Researcher: A tryptophan stands out in this largely helical site on a Methylobacterium nucleotidyltransferase, and the binder is a nanobody.

The target sequence is MSAETAIEILDSTFDLFKAMGSGIDLDLQWLEIAKRLQRVRAEARWSADLDFIAVKLKAHAAFYAGTYRRPSGPEPIDAAMARHLDEVVRHYSLLRAHLEQQLPAR

The starting nanobody is EVKLVESGGGLVQPGGSLRLSCAASGSTFSDLYMGWYRQTPGKQRDLVADIGNGGSTDYGDSVKGRFTISRDNTKNTVYLQMNSLKPEDTAVYYCYGFDSYGDDYWGQGTQVTVSS

Folding the sequences together gives this model.
């Protein structure tokens, strides 16, 4: 288990999210994202704070896919999708920064 | 404002089953990301299971295969079916909701005790 491996998996998870929205099977793609985030948890020192960040990353990814697939509410679709994308990026960056703190000093 | 109320906790013997319910009040239940967390005294809350607004589910490793999360949007309710219960499942179980505007909602907690 290493923070380097956790970061590699996290980065690949974000790459998968960026590919999300092609329209064929967003639920299976989301399930793969969730599975990869469990692998990130297994590879690093983990806390409730990290767990909560990961859940919100998953949640905003789910809302992004849901807005694309089934738009609802008064907010324009493009604005809602942009907001959820921003939140996915923000939570990815937060999680990544916490994992970087676990890397050996240089 | 979304309000979450848990029920179904109690005392059960090892190997037994319980079903927790979380009733939500609010206008957009079907748009909530929902989940269950649990906490033992002196420890942080652990994710047990979550369920997206589209119905997709995820589970913590220690409960996978034994617990099932589900949702009924017509009743504004999330369920946690807990089978093959073990003493280590003893905890306060919290219902959690997260809306698309970034607001968190927590229930009051319901005690589950697995003991002979």
């Amino acid at each position: 288990m290493s923070a380097e491996t956790a970061i590699e998996i996290l980065d690949s998870t974000f790459d998968l999210f960026k590919a999300m929205g092609s329209g064929i099977d967003l639920d299976l793609q989301w399930l793969e994202i969730a599975k990869r985030l469990q692998r990130v948890r297994a590879e690093a020192r983990w806390s409730a704070d990290l767990d909560f960040i990961a859940v919100k990353l998953k949640a905003h990814a789910a809302f992004y896919a849901g807005t694309y697939r089934r738009p609802s509410g008064p907010e324009p679709i493009d604005a809602a999708m942009a907001r959820h994308l921003d939140e996915v990026v923000r939570h990815y960056s937060l999680l990544r920064a916490h994992l970087e703190q676990q890397l050996p000093a240089r | 404002e979304v309000k979450l109320v848990e029920s179904g906790g109690g005392l059960v013997q090892p190997g037994g089953s319980l079903r927790l319910s979380c009733a939500a009040s609010g206008s957009t239940f079907s748009d909530l990301y929902m989940g269950w967390y649990r906490q033992t005294p002196g420890k942080q809350r652990d994710l047990v299971a979550d369920i997206g607004n589209g119905g997709s589910t995820d589970y913590g490793d220690s409960v996978k295969g034994r617990f099932t999360i589900s949702r009924d949007n017509t009743k504004n309710t999330v369920y946690l079916q807990m089978n093959s219960l073990k003493p280590e499942d003893t905890a306060v179980y919290y219902c959690y909701g997260f809306d698309s505007y970034g607001d968190d909602y927590w229930g009051q907690g319901t005690q589950v005790t697995v003991s002979s």

How do they meet?

Modeller: All structures and changes in binding here are predictions, not measurements. With each chain numbered sequentially, the tryptophan is target W30. Nanobody CDR1 and CDR2 lie against it, CDR3 covers the target helix from K56 to F63, and the framework meets target F52 and V55. Mutations are always in the nanobody, and each candidate is compared with the template, the best design so far.

Researcher: What about F98L/S100F in CDR3? F98 rests against target K56, A59, H60 and F63, while S100 touches F63 and hydrogen-bonds to R83 through its backbone.

Modeller: Predicted affinity decreases sharply, and no reliable complex emerges. Lost aromatic contact at 98 or added bulk at 100 could be responsible.

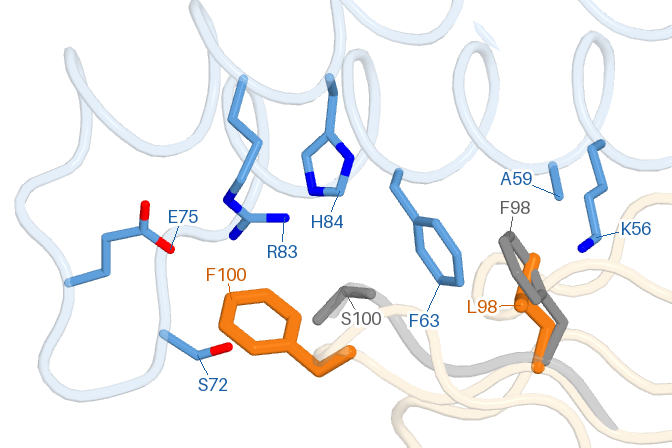
F98L/S100F overlaid on the template pose near target K56, F63 and R83, with old side chains gray, new ones orange and target residues blue. Here and below, any dashes link polar atoms that lie close in one sampled model; the text counts only contacts that most of the models share.

Researcher: And G52D/Y101G? G52 in CDR2 has no lasting contact, and Y101 in CDR3 leans on target R83.

Modeller: It ranks far lower, with no dependable pose. Glycine removes the ring and may loosen the loop, though the new charge could also be at fault.

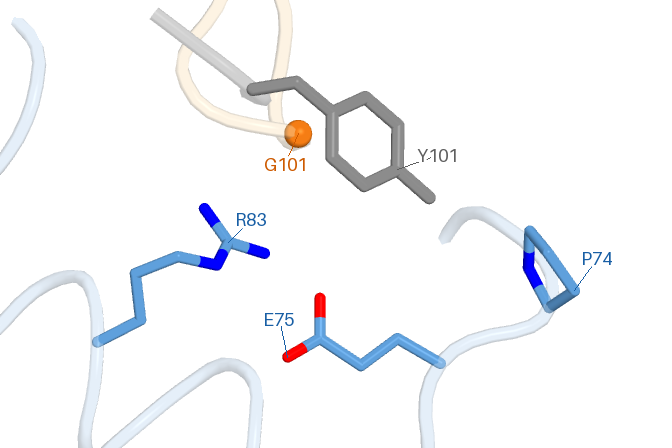
Y101G near target P74, E75 and R83.

Researcher: T57I/Y96Q? T57 in CDR2 grazes target W30 and L31, and Y96 in CDR3 meets F52.

Modeller: Predicted affinity falls steeply. The binder's placement is uncertain, so contacts cannot say which mutation matters.

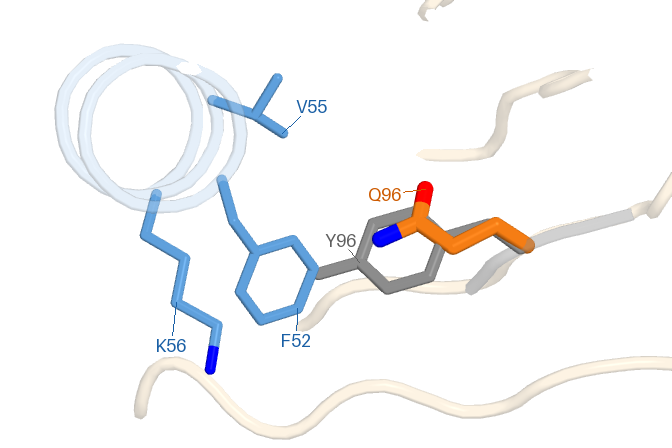
Y96Q overlaid on the template pose near target F52, V55 and K56.

Researcher: What if F98, on the helix, and S100, beside target F63, change through F98V/S100N?

Modeller: The rank is about the same. V98 reaches only target K56 and A59, but N100 keeps the backbone bond and adds a hydrogen bond to H84. New bonds, including one from binder D31 to target S72, may offset the lost ring.

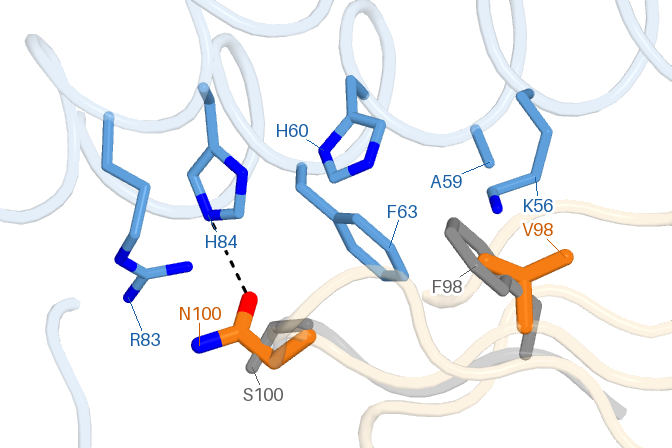
F98V/S100N near target K56, A59, R83 and H84.

Researcher: Y33W/N53G? Y33 in CDR1 contacts target W30, A59, A62 and F63, and N53 in CDR2 touches F63.

Modeller: This ranks lower and has no trustworthy pose. Tryptophan may be too large for that space, or the asparagine may be missed.

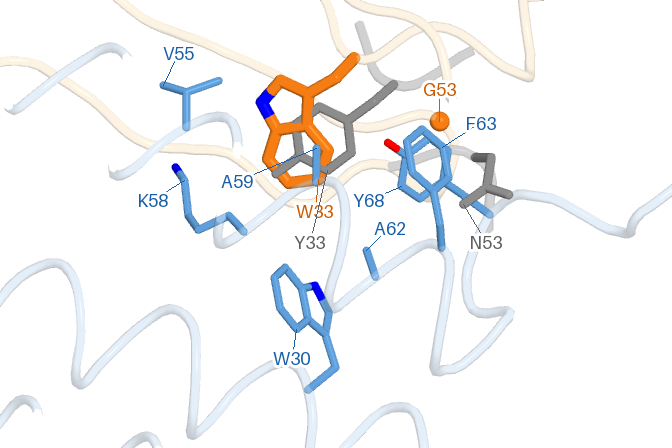
Y33W/N53G near target W30, A59 and F63.

Researcher: And F98Y alone, on the ring lying against target K56, A59, H60 and F63?

Modeller: Predicted affinity increases, making this the template. Tyrosine keeps those contacts and hydrogen-bonds to H60. The added hydroxyl probably explains the gain, supplying a polar partner without giving up the ring.

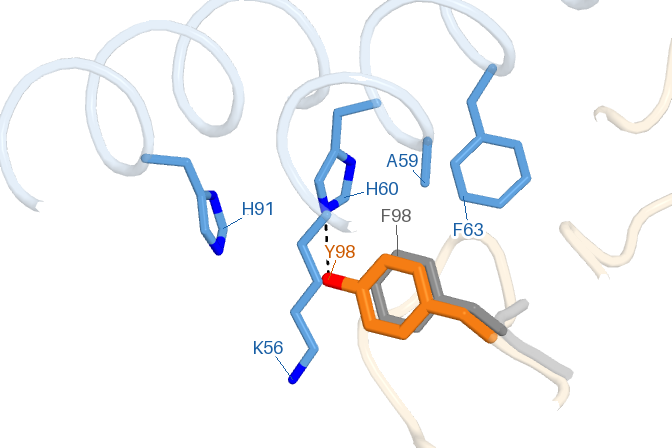
F98Y near target K56, H60 and F63.

Researcher: Y98D replaces that ring and its bond to target H60 with a carboxylate. What follows?

Modeller: A large decrease in predicted affinity, with no credible pose. Aspartate is short and costly to shield from water, so it probably suits the surface around target A59 and F63 poorly.

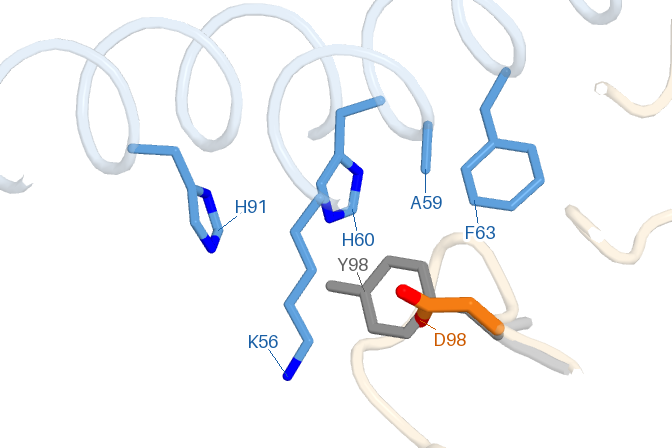
Y98D overlaid on the template pose near target A59, H60 and F63.

Researcher: Then Y98R, a long cation at the same helix contact?

Modeller: It also ranks far lower and finds no settled pose. Neither charge appears welcome, and arginine might be repelled by target K56.

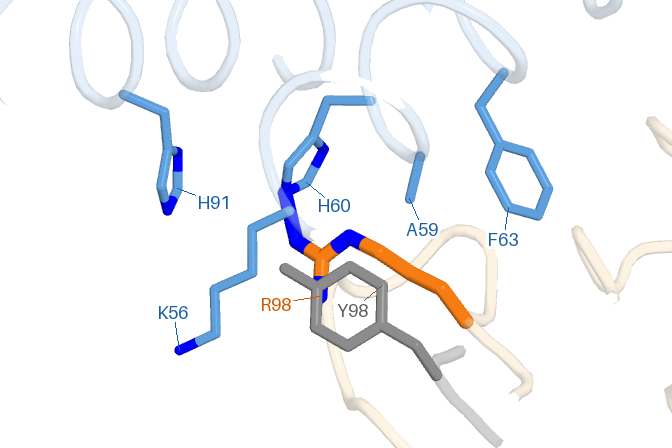
Y98R near target K56, H60 and F63.

Researcher: G52N/S100E? G52 lacks a steady partner, while S100 meets target F63 and R83.

Modeller: This ranks higher and becomes the template. N52 now nestles against target W30 and A62, and E100 preserves the serine's contacts. Filling space beside the tryptophan plausibly helps, but the mutations are not separated.

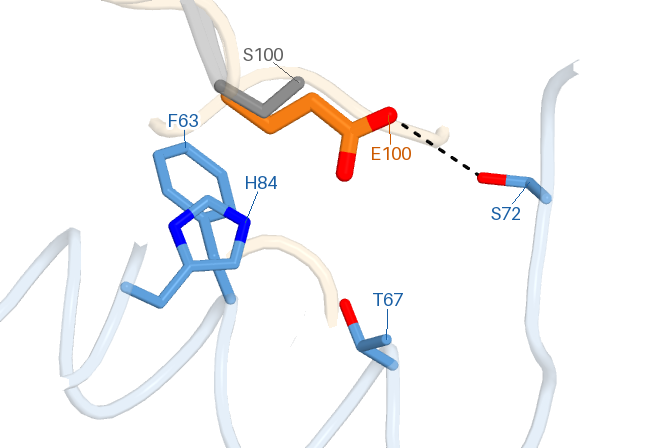
S100E near target F63, T67, S72 and H84.

Researcher: Y98F/E100R? Y98 bonds to target H60, and E100 contacts F63 and R83.

Modeller: Predicted affinity drops a long way. F98 still lies on the helix but loses the H60 bond. R100 retains the glutamate's contacts, while binder Y101 leaves target R83. The missing hydroxyl is a suspect, alongside the charge reversal.

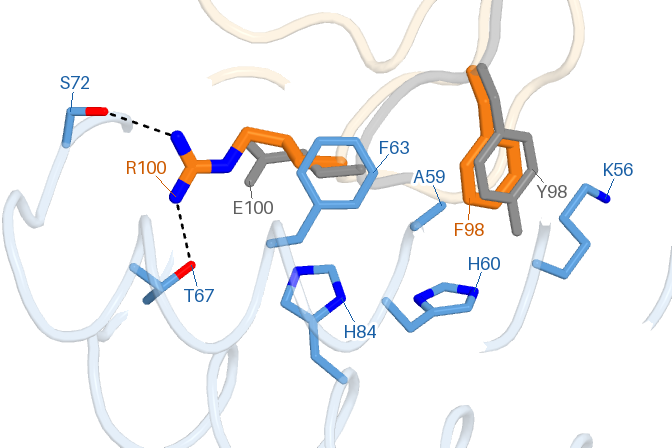
Y98F/E100R near target H60, F63 and H84.

Researcher: What of D50E/Y98F? D50 in CDR2 forms a salt bridge with target K58, and Y98 has its H60 bond.

Modeller: Far lower in rank. E50 keeps the bridge, but the H60 bond disappears again. That shared loss points toward the hydroxyl, although the longer acid may contribute.

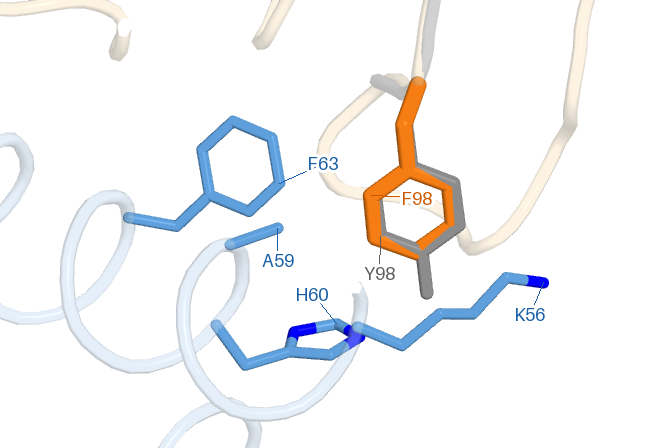
Y98F near target K56, H60 and F63.

Researcher: Y33F/Y59E? Y33 now contacts target W30, V55, K58, A59 and F63. Y59 in CDR2 hydrogen-bonds to target Q38 through its backbone.

Modeller: Predicted affinity increases, and both mutations join the template. F33 keeps the same neighbours, while E59 only brushes Q38. A plain ring may suit this mostly nonpolar patch, but the contacts do not explain the gain or assign it.

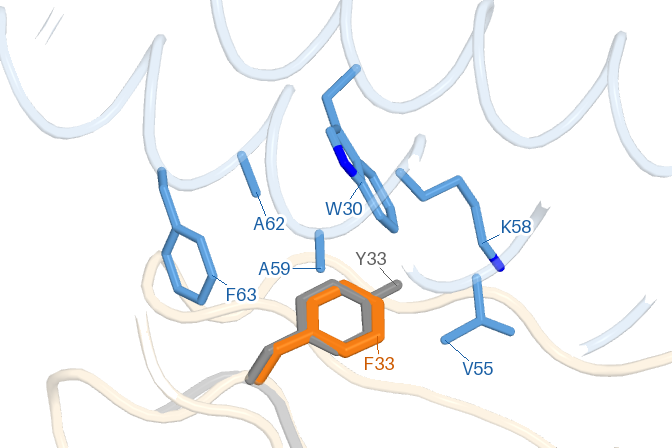
Y33F near target W30, V55, A59 and F63.

Researcher: D31L/D50F? D31 in CDR1 skims target F63 and R70, and D50 pairs with K58.

Modeller: The candidate ranks much lower. L31 hardly meets F63. F50 loses the salt bridge and contacts target V55, which binder L47 no longer reaches. Leaving K58 without this partner is the likelier cost.

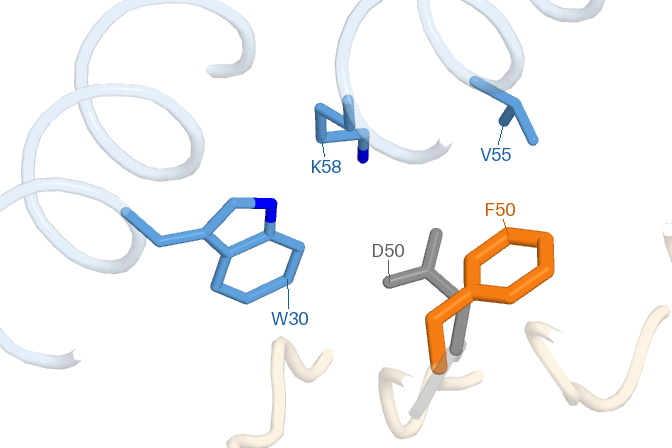
D50F near target W30, V55 and K58.

Researcher: D50E/D104E lengthens both acids. D50 bridges to target K58, and D104 in CDR3 to K56.

Modeller: Predicted affinity decreases. Both bridges survive, and the glutamates also lie against the lysines, so contacts offer no clear cause. The shorter aspartates may fit with less strain.

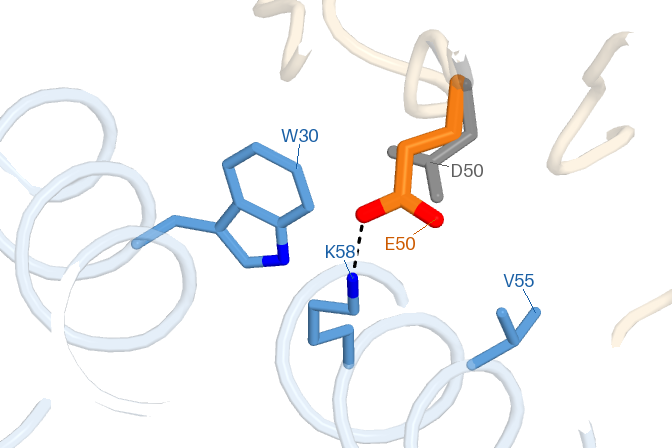
D50E near target W30, V55 and K58.

Researcher: N53I/Y96Q? N53 touches target F63, and Y96 now only grazes V55 and K56.

Modeller: Its rank hardly moves. I53 keeps the F63 contact and Q96 has no steady partner, while binder F33 loses F63 and binder D46 loses its bridge to target R41. Since Y96Q is tolerated here, T57I may explain the earlier drop, though the template has changed.

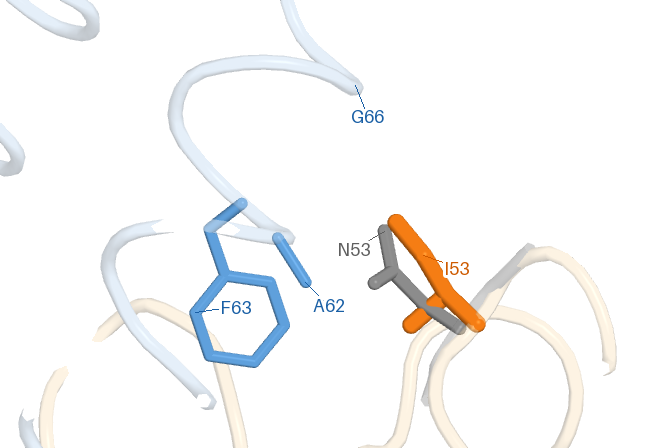
N53I near target A62, F63 and G66.

Researcher: Y101F, on the ring beside target R83?

Modeller: Predicted affinity is essentially unchanged. Phenylalanine holds the same contact, suggesting that this hydroxyl is dispensable.

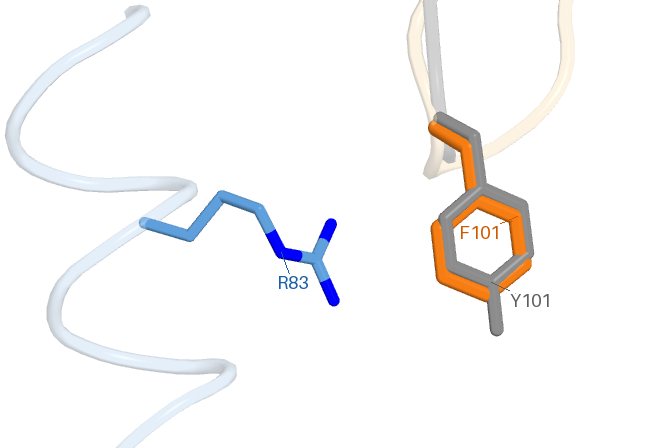
Y101F beside target R83.

Researcher: S56G/E100R? S56 in CDR2 contacts target W30 and L31. E100 meets F63 and R83 and, in this template, forms a salt bridge with R70.

Modeller: It ranks level with the template. G56 makes only faint contact. R100 trades the bridge for a hydrogen bond to target S72 and keeps the backbone bond, while binder Y101 leaves R83. Tolerance of arginine here further implicates Y98F in the earlier pairing.

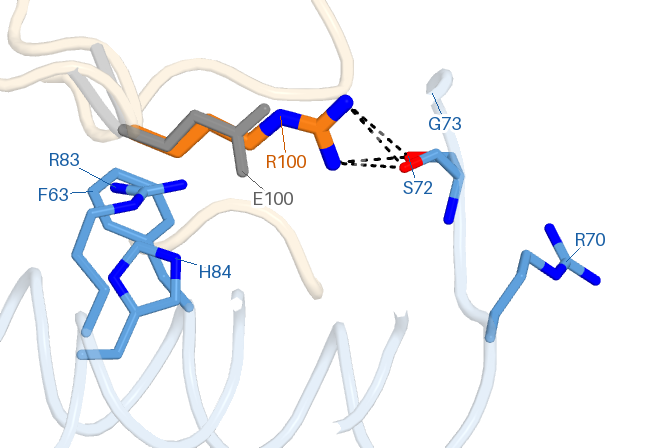
E100R near target F63, R70, S72 and R83.

Researcher: And D58S/E100T? D58 in CDR2 touches target W30 and A34, hydrogen-bonds to Q38 and bridges to K58. E100 has its contacts with F63, R70 and R83.

Modeller: Predicted affinity holds steady. S58 only brushes those neighbours, and T100 keeps F63 and the backbone bond but loses R70. The contacts do not explain why these losses cost so little; exposed salt bridges often contribute only modestly.

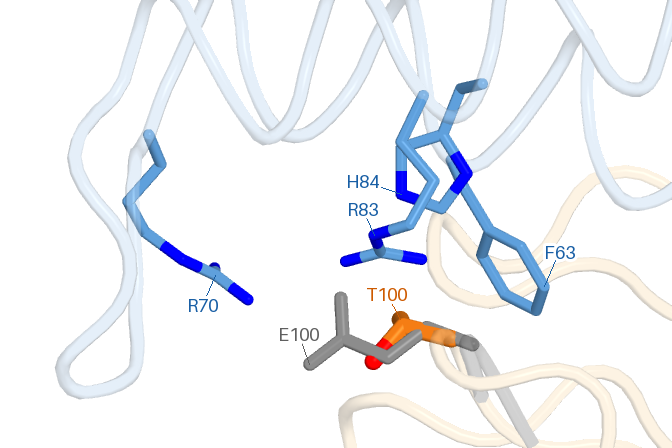
E100T near target F63, R70 and R83.

Researcher: Which design is best overall?

Modeller: The template carrying Y33F/G52N/Y59E/F98Y/S100E. It ranks far higher than the start, and its interface is confidently predicted.

Its sequence is EVKLVESGGGLVQPGGSLRLSCAASGSTFSDLFMGWYRQTPGKQRDLVADINNGGSTDEGDSVKGRFTISRDNTKNTVYLQMNSLKPEDTAVYYCYGYDEYGDDYWGQGTQVTVSS

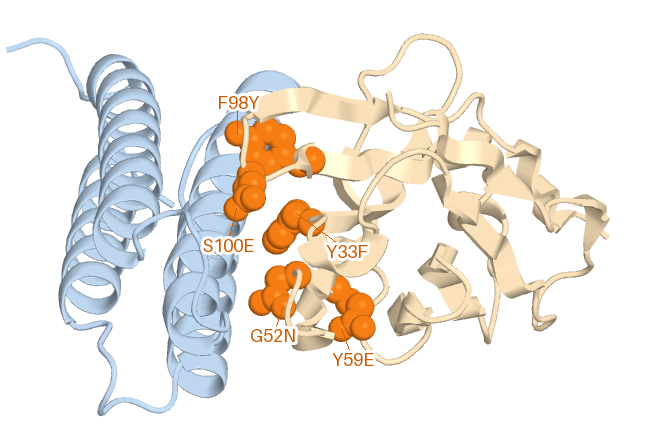
The final complex, with the target pale blue, the binder pale orange and side chains that differ from the start as orange spheres.

Researcher: What does this target want from a binder?

Modeller: The predictions most clearly favor tyrosine at binder 98, covering the helix and bonding to target H60. They also favor phenylalanine at 33 and asparagine at 52 beside target W30, though each arrives with another mutation. Short acids at binder 50 and 104 suit target K58 and K56, and either ring at 101 suits R83. Framework Y37, W106 and L47 cover target F52 and V55 in the final model.

Binder 100 accepts varied polar side chains, with its backbone bonding to target R83, and 53, 56 and 58 tolerate some change. The predictions argue against a charge at 98 or removing its hydroxyl. Less certainly, because the mutations are paired, they disfavor a longer or nonpolar residue at 50, tryptophan at 33 and glycine at 101.